Minibinder mutations against a Campylobacter isochorismatase-like protein

The target was an isochorismatase-like domain-containing protein from Campylobacter, and the sequence used may be just one domain of it.

Target sequence: MKTAIMIDMQDSLLNVMYNSDKLIDETMLLLKGLEILDVNLITTEQYPKGLGKTSEKFSEFLKNPTFEKIEFSCLKNQKIKQECMKFDEFIIFGIEAHICVLQTIKDLLSLGKKVTLIDTCTSSRSKKDKKTAINHIRTLGVEISSVQSVLFEILGDSKHPKFKEISNLIK

Starting design, a 79-residue minibinder: RSKTYKVRALATLPDGEELDVSLYVRLNPDGTVTVSGSADDDDFAPDPQTLPLRPDNTFTLSDGTRIRIVEIDREVYDR

The two are predicted to dock like this:
């Protein structure tokens, strides 16, 4: 069973991320592709009472209730962990790459889960922290992928019923 | 209100090197442009800055790099 996790894509955090316009643009592309392919989406918010909700830019993709957390790793939250235990493969994106994203990936790996990080859909406040996080995650044996690569991997071949829709989305 | 666009541009570095780049820009009502990111993280991602936009669709970054907007690819979102 495969799911994606969108981590903490709240406007107050997004507004201060390195290259945030690309982050948002690529995340919209990923979310559209995942919806076309019927991939499950888990969404999280860090302390939304203080930091606000997930950006309304993504609201049309939020089919499930968003999990609230104060923990940095999503897996340190018991409700989120219970949901994650239903799945074997994880597509991870969101912010911050070197904090919540990295710690969540480490915990998923410790549970024996397969993890793919979408590097164009993650960021940190600084370029250096993002770069350090991506390099760290690579050393953990995690697949580092792009939006186009992960969507075409799910398709498998051009005979997939959604191939044309995904091709038009990416074009 | 201002709109954010993904654009293709020609960047001329202070040493004269020219690069084709993709940028995220906001065209502000007061005639300035805010460059806020790059679609190509590996080669060129200027820090966010607001600069005068000249009538020929050029602006100069704080490091002296001259940017000429060649094509607007699409509108991305409002800020």
């Amino acid at each position: 069973m495969k799911t994606a996790i969108m981590i903490d894509m709240q406007d107050s955090l997004l507004n201060v991320m390195y290259n945030s316009d690309k982050l948002i643009d690529e995340t919209m592309l990923l979310l559209k592709g995942l919806e076309i392919l019927d991939v499950n989406l888990i969404t999280t918010e860090q302390y939304p009472k203080g930091l606000g909700k997930t950006s309304e830019k993504f609201s049309e993709f939020l089919k499930n209730p968003t999990f609230e957390k104060i923990e940095f790793s999503c897996l340190k939250n018991q409700k989120i962990k219970q949901e994650c235990m239903k799945f074997d493969e994880f597509i991870i994106f969101g912010i911050e790459a070197h904090i919540c994203v990295l710690q969540t990936i480490k915990d998923l790996l410790s549970l024996g889960k397969k993890v793919t990080l979408i590097d164009t859909c993650t960021s940190s406040r600084s370029k250096k922290d993002k770069k350090t996080a991506i390099n760290h995650i690579r050393t953990l044996g995690v697949e580092i992928s792009s939006v186009q690569s992960v969507l075409f991997e799910i398709l498998g071949d051009s005979k997939h019923p959604k191939f044309k829709e995904i091709s038009n989305l990416i074009k | 209100r201002s709109k954010t666009y993904k654009v293709r541009a020609l960047a001329t570095l202070p040493d004269g090197e020219e690069l084709d780049v993709s940028l995220y820009v906001r065209l502000n009502p007061d005639g300035t442009v805010t460059v806020s990111g790059s679609a190509d993280d590996d080669d060129f991602a200027p820090d966010p800055q607001t600069l005068p936009l000249r009538p020929d669709n050029t602006f100069t970054l704080s490091d002296g790099t001259r940017i000429r907007i060649v094509e607007i690819d699409r509108e991305v979102y409002d800020r």

The site on the target took in loop residues Y18 and N19 and helical residues D21, K22, I24, D25, K32, K57, K127, K130 and K131. Every structure and binding effect described here was a computational prediction, not a measurement.

In the starting design, binder strand residues Y24, S36 and R74 and loop residues V76 and Y77 gathered around the target's D21 and D25. Binder residues S38, A39, D41 and A45 faced the target's Y18, N19 and K22. Each step mutated the current lead, initially this design, and was compared with it.

Step 1 was P48N, and predicted binding remained comparable. Binder position 48 lay in a loop, where neither proline nor asparagine made lasting contact with the target. Exchanging a rigid ring for a small polar side chain apparently mattered little there. The starting design stayed the lead.

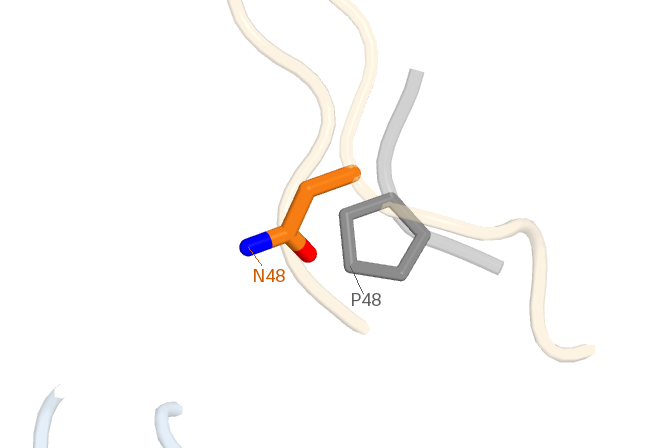
P48N, with no target residue near enough to draw; close-ups show the old side chain in gray, the new one in orange and target residues in blue. Each close-up shows one of several predicted models, with close polar atoms joined by dashes; a bond that most other predictions lack is treated as absent in the text.

Step 2 introduced D41E, and predicted binding went up. The aspartate in this binder loop had formed a salt bridge with the target's K22. Glutamate kept that bridge, packed against K22 and also paired with the target's K130. It carries the same charge on a side chain one carbon longer, so the gain probably came from better reach toward the lysines. D41E was carried forward.

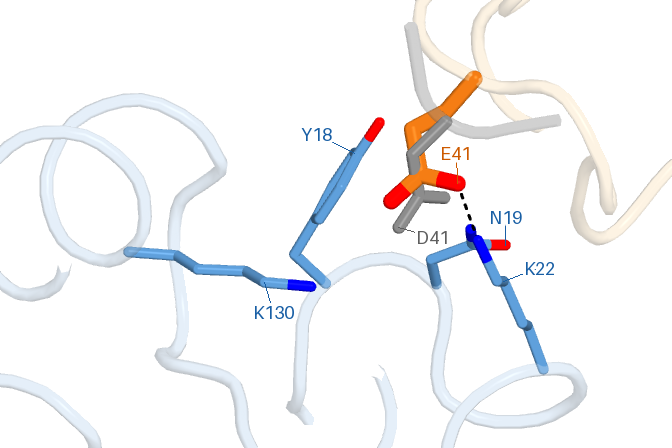
D41E with target residues Y18, N19, K22 and K130.

In step 3, once A45D was in the sequence, predicted affinity was higher. Alanine at this binder loop position had only grazed the target's Y18 and K127. Aspartate packed against Y18, hydrogen-bonded to it and formed a salt bridge with K127. A carboxylate can accept a hydrogen bond while pairing with a positive charge, which plausibly suited this meeting of tyrosine and lysine. The design with E41 and D45 became the current lead.

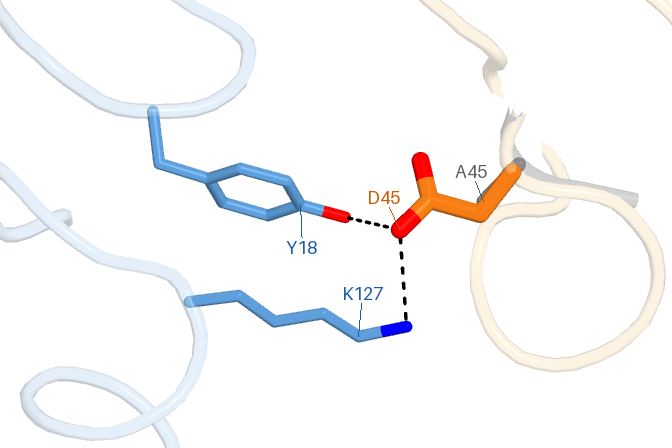
A45D with target residues Y18 and K127.

Step 4 paired Y24W with S36Y and gave a much worse binder in the prediction. In the lead, the binder's Y24, on strand 2, lay against the target's D21, K22 and D25 and hydrogen-bonded to D25. The binder's S36, on strand 3, hydrogen-bonded to the target's D21. The variant could not be placed reliably on the target, so its contacts were unknown. Both side chains grew and may have crowded this patch, but neither mutation could be blamed individually. The pair was dropped.

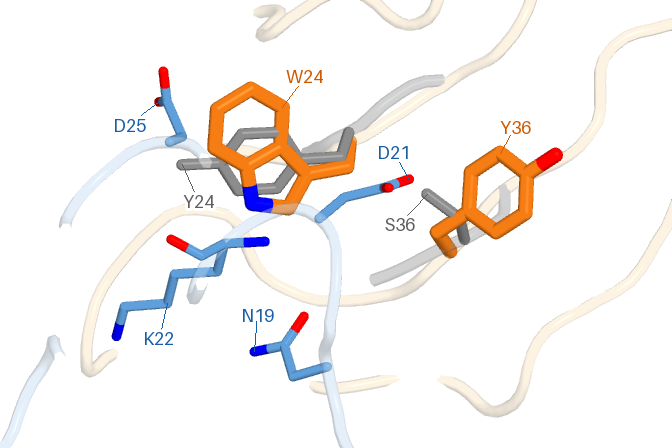
Y24W and S36Y, with the variant laid onto the earlier design's pose near target residues N19, D21, K22 and D25.

Under S38G and E41D, tried together in step 5, predicted affinity for the target went down. Binder position 38, on strand 3, kept its backbone hydrogen bond to the target's N19. In the current lead, the binder's E41 packed on the target's Y18, formed salt bridges with K22 and K130, and had a backbone hydrogen bond to K127. The shorter aspartate merely brushed K22. This agreed with step 2 on the value of reach, although a flexible glycine in the strand could also have contributed. Neither mutation was kept.

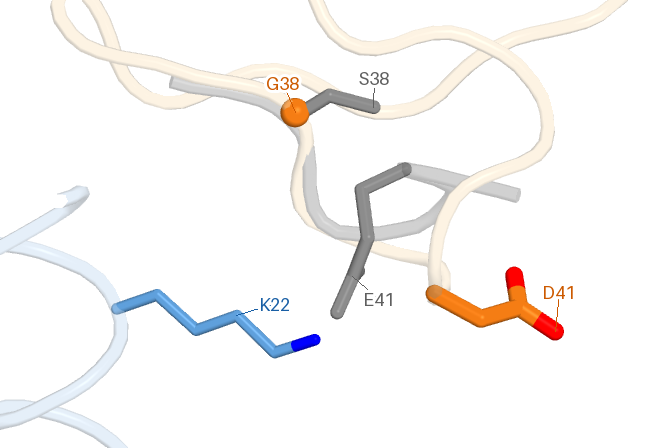
E41D and S38G, with the old binder laid onto the new pose near target residue K22.

In step 6, the variant carrying S36E and R79W showed a large loss in predicted affinity. No trustworthy binding arrangement emerged. The binder's S36 had hydrogen-bonded to the target's D21, whereas its terminal R79 had no persistent contact. Glutamate at 36 would put a larger, negative side chain beside an aspartate, a plausible source of repulsion, but the effect of the bulky tryptophan could not be separated from it. The lead was unchanged.

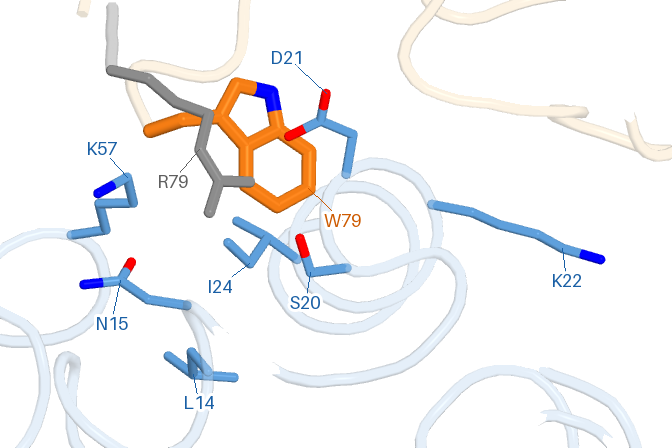
R79W, with the variant laid onto the earlier design's pose near target residues L14, N15, S20, D21, K22, I24 and K57.

After Y24D in step 7, predicted binding deteriorated sharply. The binder's tyrosine had spread across the target's D21, K22 and D25, and with aspartate in its place the model found no dependable position for the binder. The mutation removed the broad ring and the hydroxyl, and brought negative charge toward the target's acidic D21 and D25. Either change could have caused the loss. Y24 was retained.

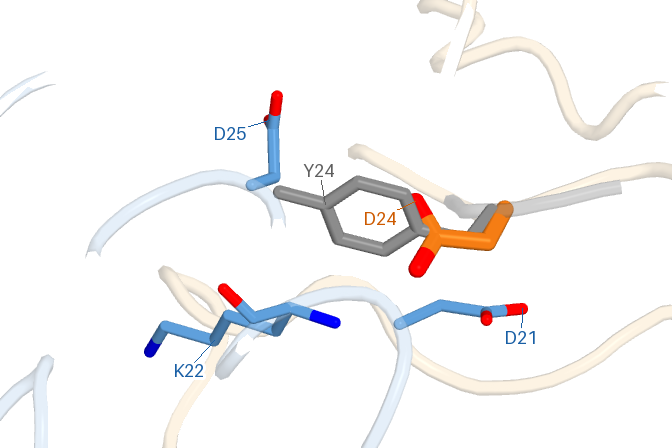
Y24D, with the variant laid onto the earlier design's pose near target residues D21, K22 and D25.

With E41L in step 8, predicted binding went down steeply. Leucine made only glancing contact with the target's Y18, N19 and K22. The glutamate's salt bridges to K22 and K130 disappeared, as did the backbone hydrogen bond to K127, and the binder's D45 stopped packing on Y18. A hydrocarbon side chain cannot pair with lysine charges, so hydrophobic bulk seemed a poor substitute for the acid. The mutation was discarded.

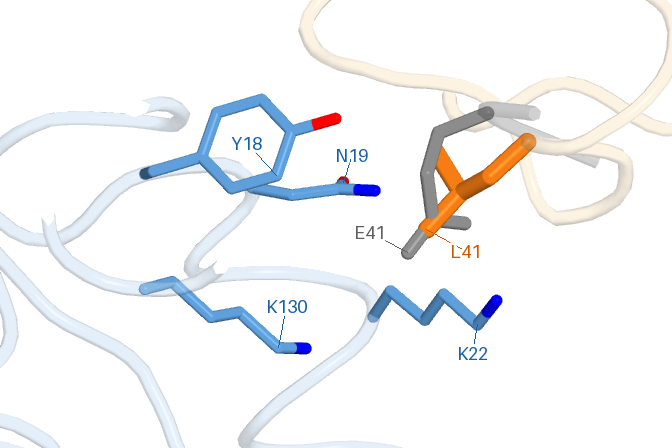
E41L with target residues Y18, N19, K22 and K130.

Once D45P was in place in step 9, predicted affinity was far lower. Proline gave up the aspartate's contacts with the target's Y18 and K127 and made no stable ones of its own. The binder's D43 took over packing and salt bridging with K127, but its S38 lost the backbone bond to the target's N19, and its E41 lost both the packing on Y18 and the bridge to K22. Besides removing the charge, proline restricts the backbone and may have reshaped the loop. D45 stayed.

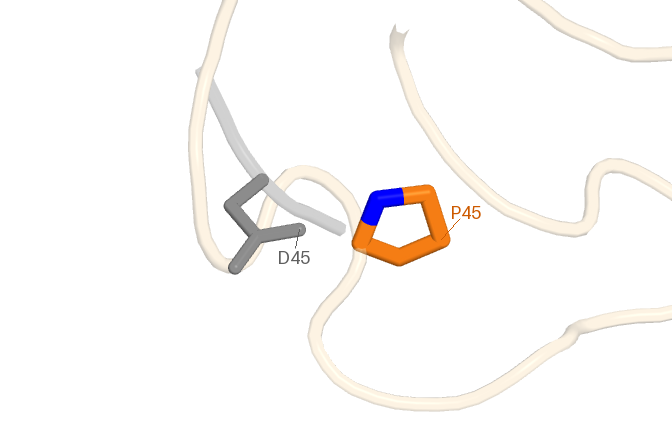
D45P, with the old binder laid onto the new pose and no target residue near enough to draw.

Step 10 tried S38D and yielded a much worse predicted binder. Aspartate preserved the serine's backbone hydrogen bond to the target's N19, so the contacts did not explain the drop. Like glycine in step 5, aspartate is generally less at home in a strand than serine, which was one possible cause. The lead kept S38.

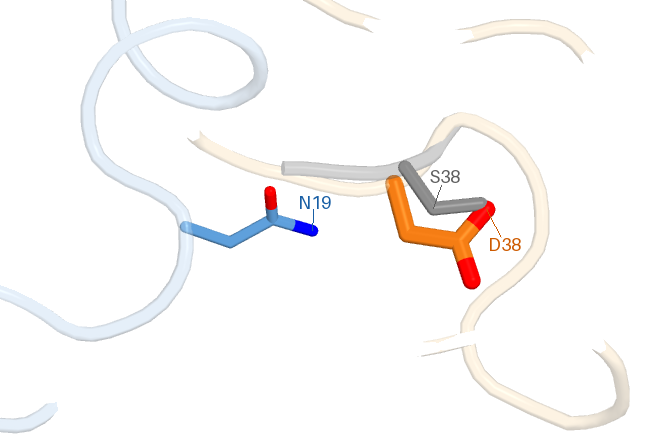
S38D with target residue N19.

Under D45Y in step 11, predicted affinity went down. Tyrosine packed against the target's Y18 and N19 but lacked the aspartate's hydrogen bond to Y18 and salt bridge to K127. The binder's E41 also lost its backbone bond to K127. Since alanine, proline and tyrosine all fared worse than aspartate, this position appeared to need the acid's polar interactions more than extra surface. The mutation was not adopted.

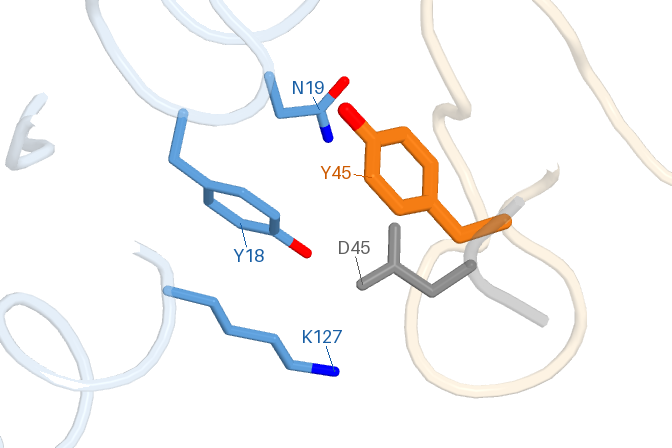
D45Y with target residues Y18, N19 and K127.

In step 12, variant E41K showed a large loss in computed affinity. Where glutamate had engaged the target's Y18, K22, K127 and K130, lysine held no consistent contact, and the binder's D45 again stopped packing on Y18. The charge reversal probably turned attraction to the target's lysines into repulsion. Together with the aspartate and leucine variants, it suggested that position 41 needed both length and negative charge. E41 remained.

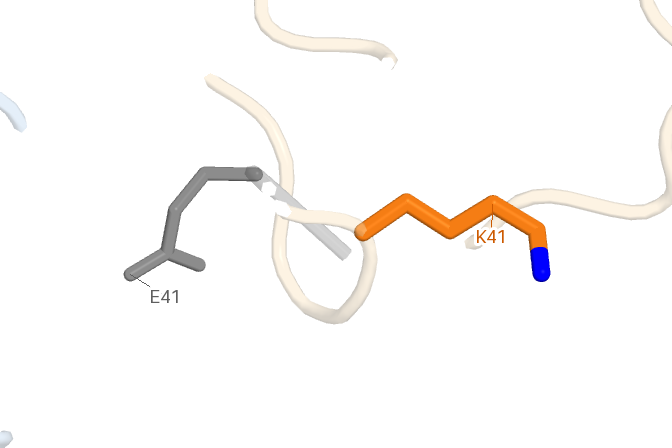
E41K, with the old binder laid onto the new pose and no target residue near enough to draw.

Following Y24E in step 13, modelled binding deteriorated severely. As with Y24D, the complex was too uncertain for any new contacts to be read. Glutamate's extra length did not rescue an acid at this position, presumably because it still lacked the ring and still faced the target's D21 and D25. The lead stayed as it was.

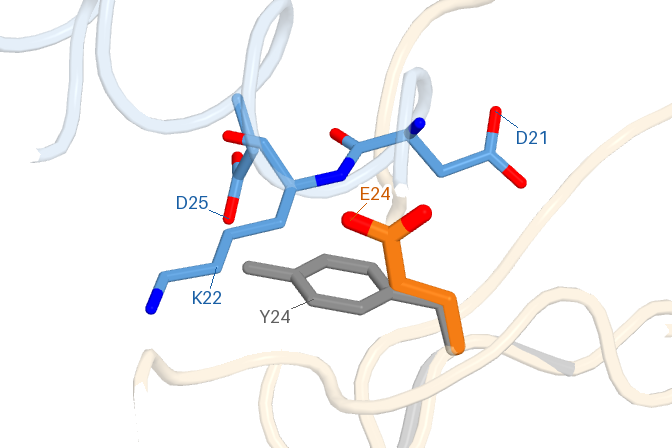
Y24E, with the variant laid onto the earlier design's pose near target residues D21, K22 and D25.

With D73E and V76I together in step 14, predicted binding went up. Binder position 73, on strand 6, made no sustained target contact as either acid. At loop position 76, isoleucine packed against the target's D25, as valine had. Its additional carbon may have made for a closer fit, but the contact partner was the same and neither mutation was tried alone, so the source of the gain was unresolved. Both entered the current lead.

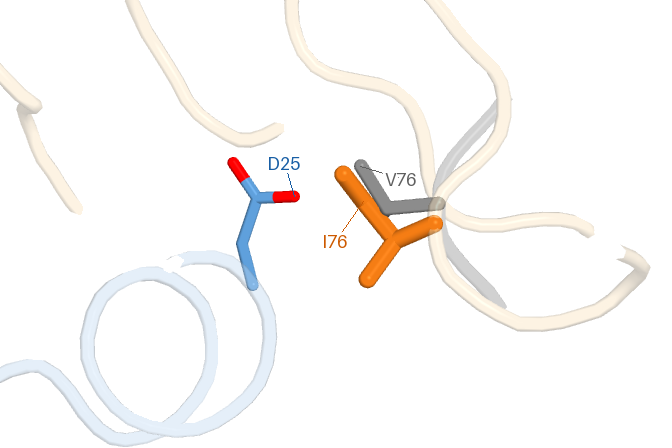
V76I with target residue D25.

In step 15, once A39L was in the sequence, predicted affinity was lower. Leucine in this binder loop kept alanine's backbone hydrogen bond to the target's K22 and added packing against K22 and E26. The binder's E41 gained a hydrogen bond to the target's N19 but stopped packing on K22, and the binder's T4, on strand 1, lost its packing on the target's D21. The larger side chain may have nudged its neighbours out of better positions. A39 was retained.

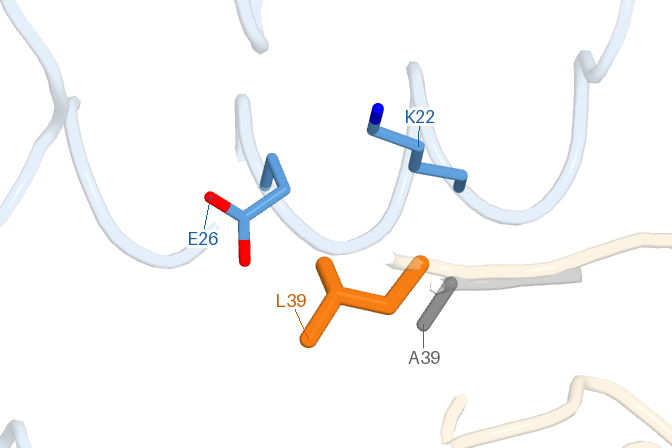
A39L with target residues K22 and E26.

The best design overall came from step 14 and carried D41E, A45D, D73E and V76I. It was predicted to bind far better than the starting design, with a confidently modelled interface.

Final sequence: RSKTYKVRALATLPDGEELDVSLYVRLNPDGTVTVSGSADEDDFDPDPQTLPLRPDNTFTLSDGTRIRIVEIEREIYDR

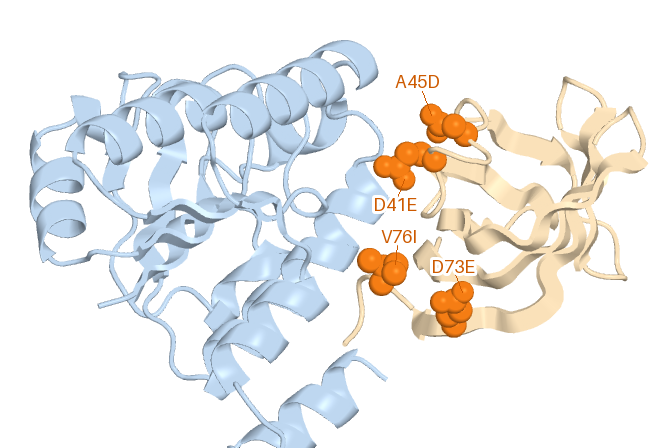
The final complex, with the target in pale blue, the binder in pale orange and the side chains that differ from the start as orange spheres.

Against this target, the predictions favored acidic binder loop residues facing the lysines. Position 41 did best as glutamate, which paired with the target's K22 and, in earlier leads though not the final one, K130. Position 45 did best as aspartate, engaging the target's Y18 and K127. Leucine or lysine at 41 and proline or tyrosine at 45 were disfavored.

The target's D21 and D25 were met by different chemistry. The binder's Y24 lay across both and hydrogen-bonded to D25, its S36 and Y77 hydrogen-bonded to D21, and its R74 formed a salt bridge with D25. Further packing came from the binder's T4 on D21, I76 on D25, and Y77 on the target's I24 and K57, though T4, R74 and Y77 were never varied. Between the two patches, the binder's small S38 and A39 made backbone hydrogen bonds to the target's N19 and K22. The predictions favored keeping tyrosine at 24 and serine at 38 over acids, and alanine at 39 over leucine. They also argued against enlarging S36, although that was only tried alongside other mutations.